# Reading a nanobody interface on glutathione S-transferase

The nanobody described here covers a patch of helices and adjoining loops on a glutathione S-transferase from Alphaproteobacteria. On this surface, a cluster of hydrophobic side chains lies beside acidic and basic ones. All structures and changes in binding are computed predictions, not measurements.

Target sequence: MKLIISTTSPYSRKCRVMVRELGLDGQVEEIESHPFDDDPELLAANPLGRVPCLVLDDGQAYTESALIADYLCEQAGDPWPRDWNDRRLEALGNGLLDLTVARRVEMVRDEGIQSDYWIGRRERGIMRAIDELEMAVGALDTPLAQGPLTMAVALSYMDFRYPESQWRAGRPHLKSLLEAWEARPSFKATPPPVGA

Starting nanobody: EVQLVESGGGVVQPGGSLRLSCAASGFTFSEDNMSWVRQAPGKGPEWVSSIFGLFLTRLYADSVKGRFTISRDNSKNTLYLQMNSLRPEDTALYYCAKEDNSTDELEYSSQGTLVTVSS

Backbone model:
Amino acid sequence: MKLIISTTSPYSRKCRVMVRELGLDGQVEEIESHPFDDDPELLAANPLGRVPCLVLDDGQAYTESALIADYLCEQAGDPWPRDWNDRRLEALGNGLLDLTVARRVEMVRDEGIQSDYWIGRRERGIMRAIDELEMAVGALDTPLAQGPLTMAVALSYMDFRYPESQWRAGRPHLKSLLEAWEARPSFKATPPPVGA
Amino acid sequence: EVQLVESGGGVVQPGGSLRLSCAASGFTFSEDNMSWVRQAPGKGPEWVSSIFGLFLTRLYADSVKGRFTISRDNSKNTLYLQMNSLRPEDTALYYCAKEDNSTDELEYSSQGTLVTVSS
């Protein structure tokens, strides 16, 4: 299998972490492609032009990190809990990723065309989401599930793109969750690039 | 109990400057999004500027961009609005407000501070 990724994409990072955590690294080759380069291999596999994209040996392609994550879990014999609470937390974690990525994309536009309305709207959503996730993490039995992993990836993305953010203030459960994931070989092997 | 007390209003000529202050108490000031809102006579409230707690982002209404600067001093629990190049249309009662983190609704003081820009 080939996993088409970008090292700056938090959605790609989630899949890269899962491949390692599920013991699938011997079966998955990572192929680096930045989506804005419009590489022919990426566009042939994914009409959305997005990473991550998983391409099977028979040429079947799966796109969107949530679908790829479920496929990888099935290939590993479904070792993680996957009840409706975990699905809900993964969805909120993916939503947090969506907001933080969209804010980053807006902030890199020329200053004269940035939308204050959309910056504010996304930042308010980020604050509400991390407060909700802080409450939810305190009740979890294990960090080894798609929900808490997605949260940890999102928080690490915030550290990468927003190093001056104050998200840890008043959120000790999220802080501890990220520390637990950062200690794992899978996170250590998939850091975002320095200076990107 | 949340308390917000504005000061620094007054009468100024067009082109002049004023600095508004808002002393805050009764909540964790450093974590909250704070805003300035103004209300001209006979008009509805108009959002002027916000400063966010999470990323310290500063946002401005188009009508004040380049002339007004929002800032905060978390050690003094104080919000500021530096108003430069004032125009007659900036005449209004100015309120500071705290955002409710769960609803995004603004919580205002009851008083405000009056700014009058006239020759």

Residues are numbered sequentially along each chain, not by an antibody scheme. Each candidate is compared with the reference, the best design so far, which is initially the starting nanobody.

## The flanks of the binder's CDR2 loop

The first candidate puts aspartate in place of the binder's Ser50, which precedes the second complementarity-determining region (CDR2) and has no consistent target contact. Predicted affinity is essentially unchanged, so serine stays. Asp50 forms a salt bridge with the target's Arg124, but the cost of stripping water from the new charge may cancel the benefit.

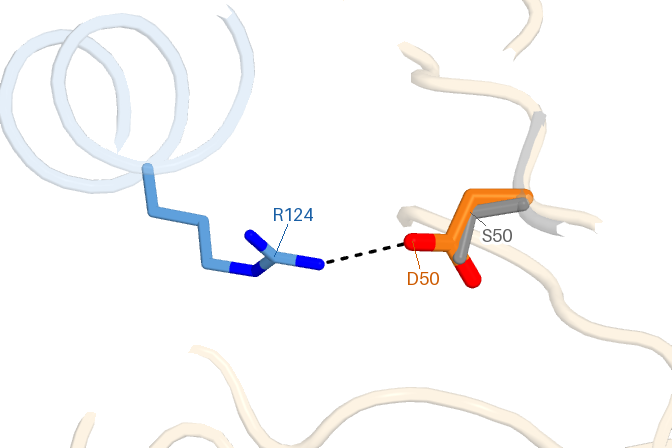
Aspartate in place of Ser50 beside target Arg124, with the old side chain gray, the new one orange and target residues blue. In every panel, a dashed line is a polar contact in that particular model; some don't hold up in repeat predictions, and the text doesn't count them.

On the loop's other flank, arginine goes in place of Leu59, which rests against the target's Asp116. This is predicted to impair binding severely. The candidate cannot be placed reliably on the target, so its contacts are unknown. A nearby acid evidently does not ensure that a positive charge will suit.

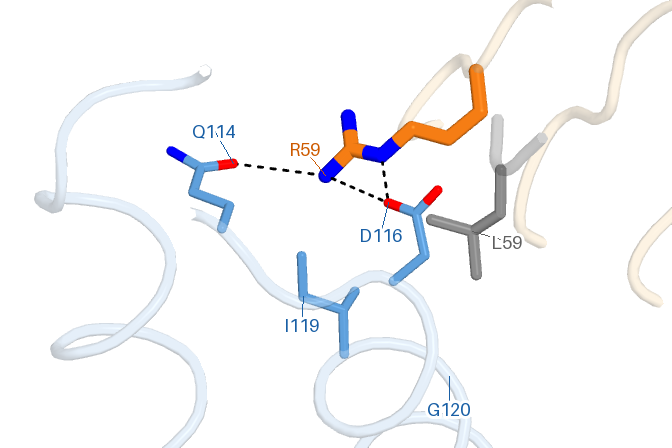
Arginine in place of Leu59, with target Gln114, Asp116, Ile119 and Gly120.

## The hydrophobic cluster and its rim

The next candidate has tryptophan in place of Leu54 and valine in place of Phe55. Leu54 nestles among the target's Ile126, Met127, Ile130, Met158 and Trp167, with a backbone hydrogen bond to Gln166. Phe55 lies against the target's Arg103, Glu123, Ile126, Met158, Tyr162 and Ser165, and its backbone bonds to Glu123. The pair is predicted to destabilize the complex greatly, and no dependable structure emerges. Tryptophan may crowd its site while valine underfills the next.

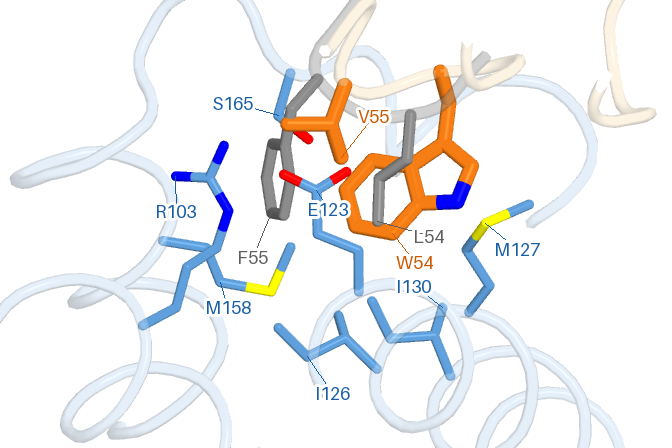
Tryptophan in place of Leu54 and valine in place of Phe55, with target Arg103, Glu123, Ile126, Met127, Ile130, Met158 and Ser165.

Lysine in place of Leu59 again alters the side chain lying against the target's Asp116. Predicted affinity decreases sharply, and the binder's placement is uncertain. Since lysine and arginine fare alike, this position probably suits compact, nonpolar leucine better than a long, charged chain.

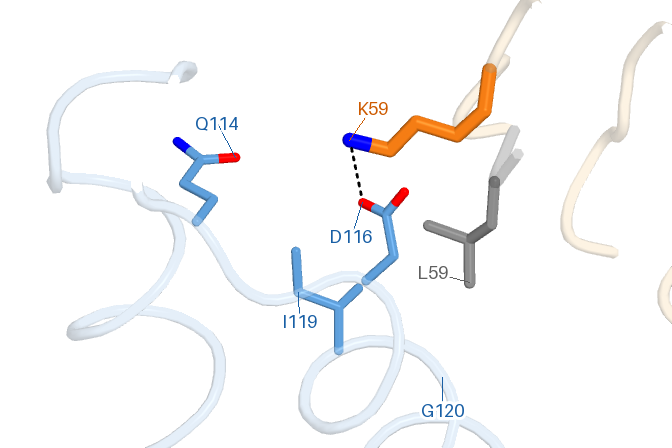
Lysine in place of Leu59, with target Gln114, Asp116, Ile119 and Gly120.

Threonine in place of Leu54, in the hydrophobic cluster, comes with glutamine in place of Glu99, a CDR3 residue that touches the target's Arg124 and forms a salt bridge with it. The combination is expected to hurt badly and yields no trustworthy arrangement. Reduced nonpolar surface, the missing charge or both could be responsible.

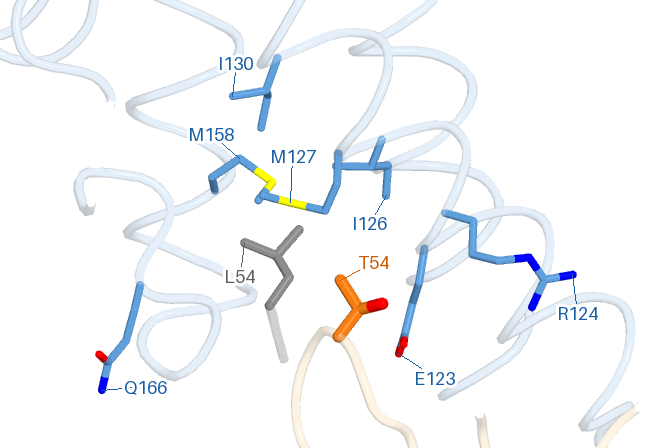
Threonine in place of Leu54, with target Glu123, Arg124, Ile126, Met127, Ile130, Met158 and Gln166.

## Along the target helix bearing Glu123 and Arg124

Another candidate carries leucine in place of Phe52, whose ring covers the target's Gly120, Glu123 and Arg124. Predicted affinity increases, and this becomes the reference. Leu52 itself keeps only the Glu123 contact, but the binder's Ser50 now hydrogen-bonds to Arg124, its Leu54 reaches Glu123, and its Asn101 meets the target's Met127. The smaller side chain may let its neighbors settle against the helix.

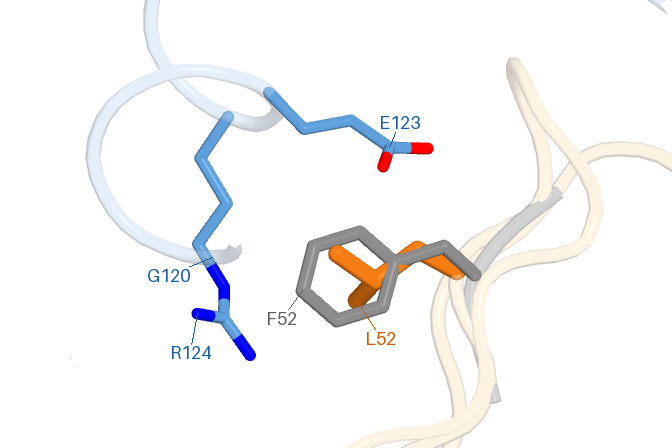
Leucine in place of Phe52, with target Gly120, Glu123 and Arg124.

Next come glutamine in place of Thr57 and tryptophan in place of Asp104. Thr57 hydrogen-bonds to the target's Arg103 and Glu123, while Asp104 touches the target's Arg124 and forms a salt bridge with Arg128. Together they are predicted to impair binding.

Gln57 keeps the Arg103 bond and touches the target's Ile119, but loses Glu123. Trp104 lies against Arg124, Met127 and Arg128 without a salt bridge, and the contacts of the binder's Ser50 and Asn101 disappear. Added packing seems a poor trade for these polar interactions.

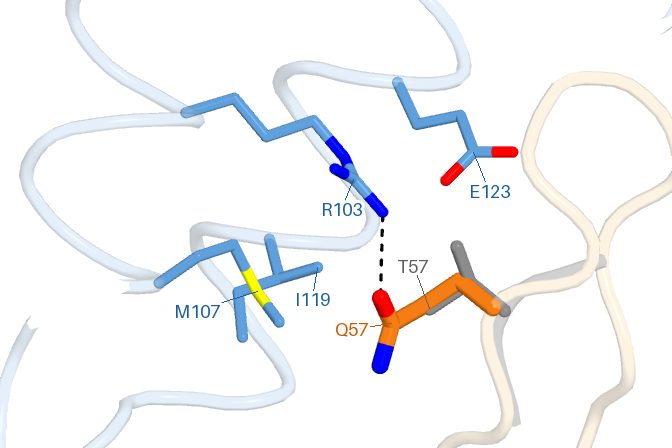
Glutamine in place of Thr57, with target Arg103, Met107, Ile119 and Glu123.

Phenylalanine in place of Leu54 and tryptophan in place of Phe55 enlarge both residues that contact the target's Ile126 and Met158. This is expected to hurt. Phe54 retains only Met127, Ile130 and Trp167, whereas Trp55 keeps the old ring's neighbors and adds the target's Glu164. Both positions lose their backbone hydrogen bonds, and the binder's Asn101 leaves Met127, suggesting that the bulk displaces the loop.

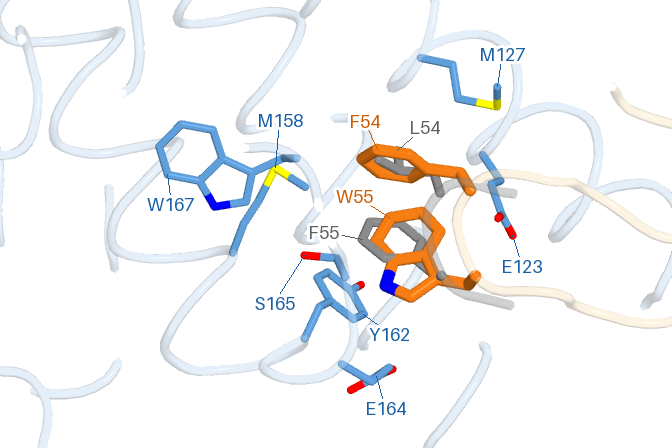
Phenylalanine in place of Leu54 and tryptophan in place of Phe55, with target Glu123, Met127, Met158, Tyr162, Glu164, Ser165 and Trp167.

The following candidate puts asparagine in place of Leu52, which touches the target's Glu123, and histidine in place of Leu54, in the hydrophobic cluster. Predicted affinity decreases steeply, leaving no reliable complex to inspect. Polar groups may be costly to bury here, though neither substitution can be blamed alone.

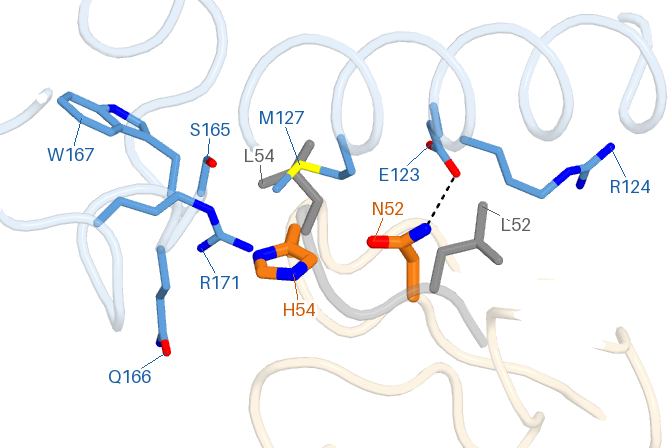
Asparagine in place of Leu52 and histidine in place of Leu54, with target Glu123, Arg124, Met127, Ser165, Gln166, Trp167 and Arg171.

Glutamine in place of Gly53 is paired with tyrosine in place of Arg58. Gly53 only grazes the target's Met127 and Gln166, as Arg58 does its Asp116. The pair is predicted to stabilize the complex, and both enter the reference.

Gln53 merely brushes the target's Glu123 and Tyr58 its Asp116, so their own contacts do not explain the gain. The loop may shift, since Leu52 now reaches the target's Gly120 and Arg124, and Leu54 trades its backbone bond with Gln166 for one with Ser165.

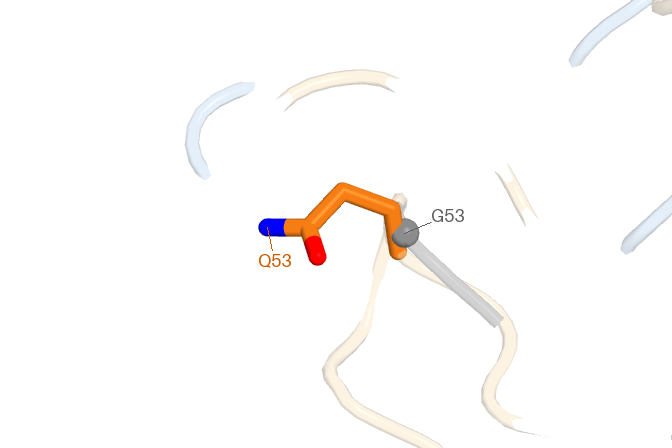
Glutamine in place of Gly53, with no target residue near enough to draw.

In CDR3, arginine goes in place of Ser102, which lightly touches the target's Arg128. Predicted binding stays about the same, and serine remains. Arg102 only skims the target's Arg128, Glu132 and Met135, probably too loosely to matter.

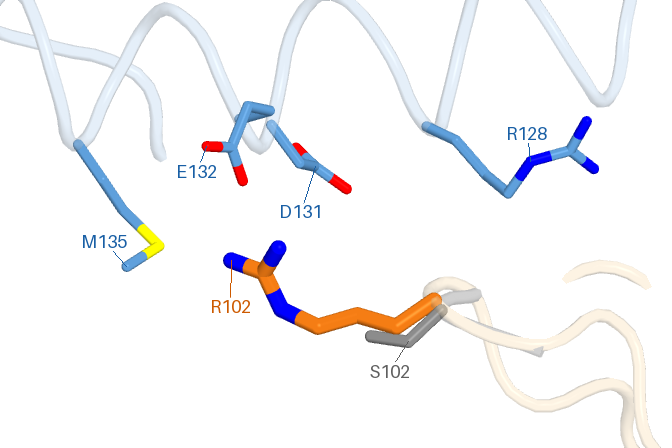
Arginine in place of Ser102, with target Arg128, Asp131, Glu132 and Met135.

## Between the helix and the target loop around Ser165

One candidate combines aspartate in place of Leu54, in the hydrophobic cluster, with tyrosine in place of Leu59, which now contacts the target's Asp116 and Ile119. It is predicted to destabilize the complex severely, and no credible binding geometry results. Burying a carboxylate among nonpolar residues is a plausible cause, although the tyrosine may contribute.

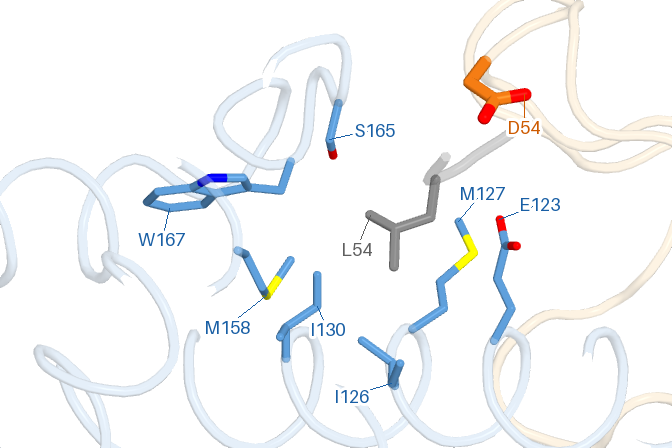
Aspartate in place of Leu54, laid onto the earlier design's pose, with target Glu123, Ile126, Met127, Ile130, Met158, Ser165 and Trp167.

Tyrosine in place of Phe55 adds a hydroxyl to the ring lying among the target's Arg103, Glu123, Ile126, Met158, Tyr162 and Ser165. Predicted affinity decreases. Tyr55 loses Ile126 and Met158 while keeping the other contacts, and Leu54 regains its backbone bond to the target's Gln166. The hydroxyl likely keeps the ring from seating against the nonpolar part of its site.

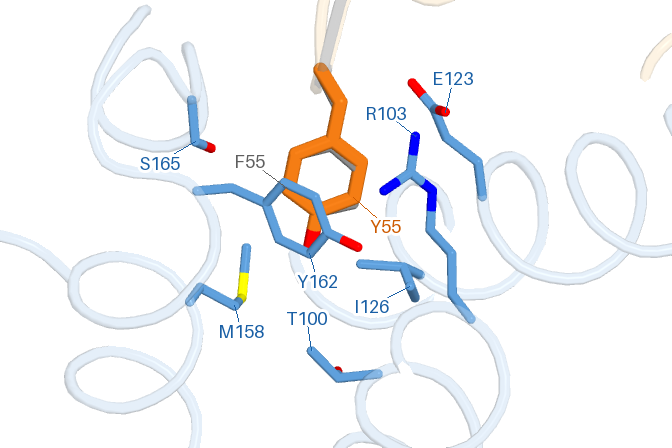
Tyrosine in place of Phe55, with target Thr100, Arg103, Glu123, Ile126, Met158, Tyr162 and Ser165.

Tyrosine in place of Leu54 accompanies glycine in place of Asp104. Besides its hydrophobic contacts, Leu54 has backbone bonds to the target's Glu123 and Ser165, while Asp104 engages Arg124 and Arg128. This candidate is expected to hurt greatly.

Tyr54 hydrogen-bonds to the target's Arg171 but keeps only Met127 of its old partners, and Gly104 makes no lasting contact. The binder's Glu99 gains packing against Arg124, while its Asn101 loses Met127. Lost hydrophobic packing and the missing salt bridge may both matter.

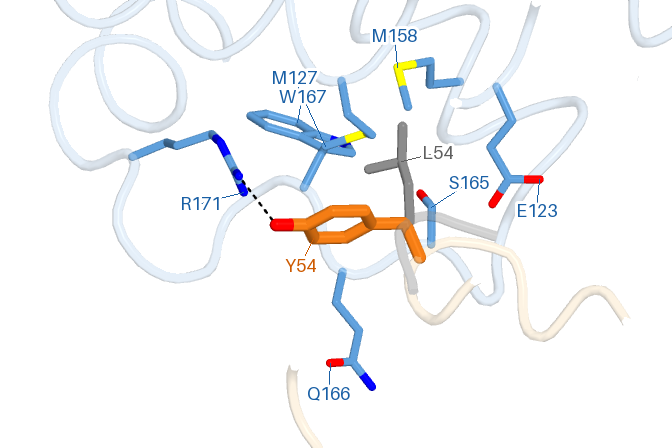
Tyrosine in place of Leu54, with target Glu123, Met127, Met158, Ser165, Gln166, Trp167 and Arg171.

Valine in place of Gln53 and histidine in place of Leu56 change residues that scarcely reach the target's Glu123. The pair is predicted to improve binding and is carried forward. Val53 rests on the target's Met127, while His56 lies against its Glu164 and hydrogen-bonds to that residue's backbone. Either or both may help by extending the interface around Leu54 and Phe55.

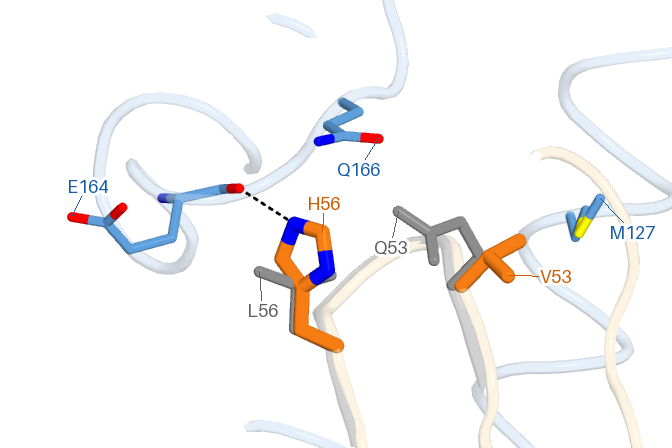
Valine in place of Gln53 and histidine in place of Leu56, with target Met127, Glu164 and Gln166.

## The interface as a whole

This last candidate ranks highest, with predicted binding far better than that of the starting nanobody. It differs from the start by Leu52, Val53, His56 and Tyr58, and its interface is modelled with confidence.

Final nanobody: EVQLVESGGGVVQPGGSLRLSCAASGFTFSEDNMSWVRQAPGKGPEWVSSILVLFHTYLYADSVKGRFTISRDNSKNTLYLQMNSLRPEDTALYYCAKEDNSTDELEYSSQGTLVTVSS

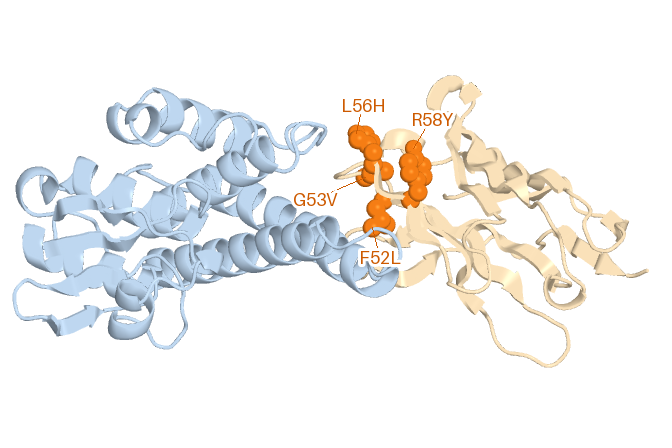
The whole final complex, with the target pale blue, the binder pale orange and side chains that differ from the start as orange spheres.

The predictions favor a binder centered on Leu54 and Phe55, whose nonpolar side chains fit the target's hydrophobic cluster while their backbones make hydrogen bonds. Even an added hydroxyl is disfavored at position 55. Every candidate lacking Leu54 fares worse, although each also carries another substitution. Nearby, the predictions prefer leucine to phenylalanine at 52, and favor Val53 with His56 as a pair. Tyr58 is retained, but its own contribution is unknown.

Around this center, the favored design keeps Leu59 against the target's Asp116 and Ile119, and Thr57 bonded to its Arg103 and Glu123. The binder's Lys65, Glu99 and Asp104 form salt bridges with the target's Asp116, Arg124 and Arg128, respectively, though none is tested alone. The predictions argue against long positive side chains at 59, bulky or polar replacements at 54, and trading established polar contacts for extra bulk.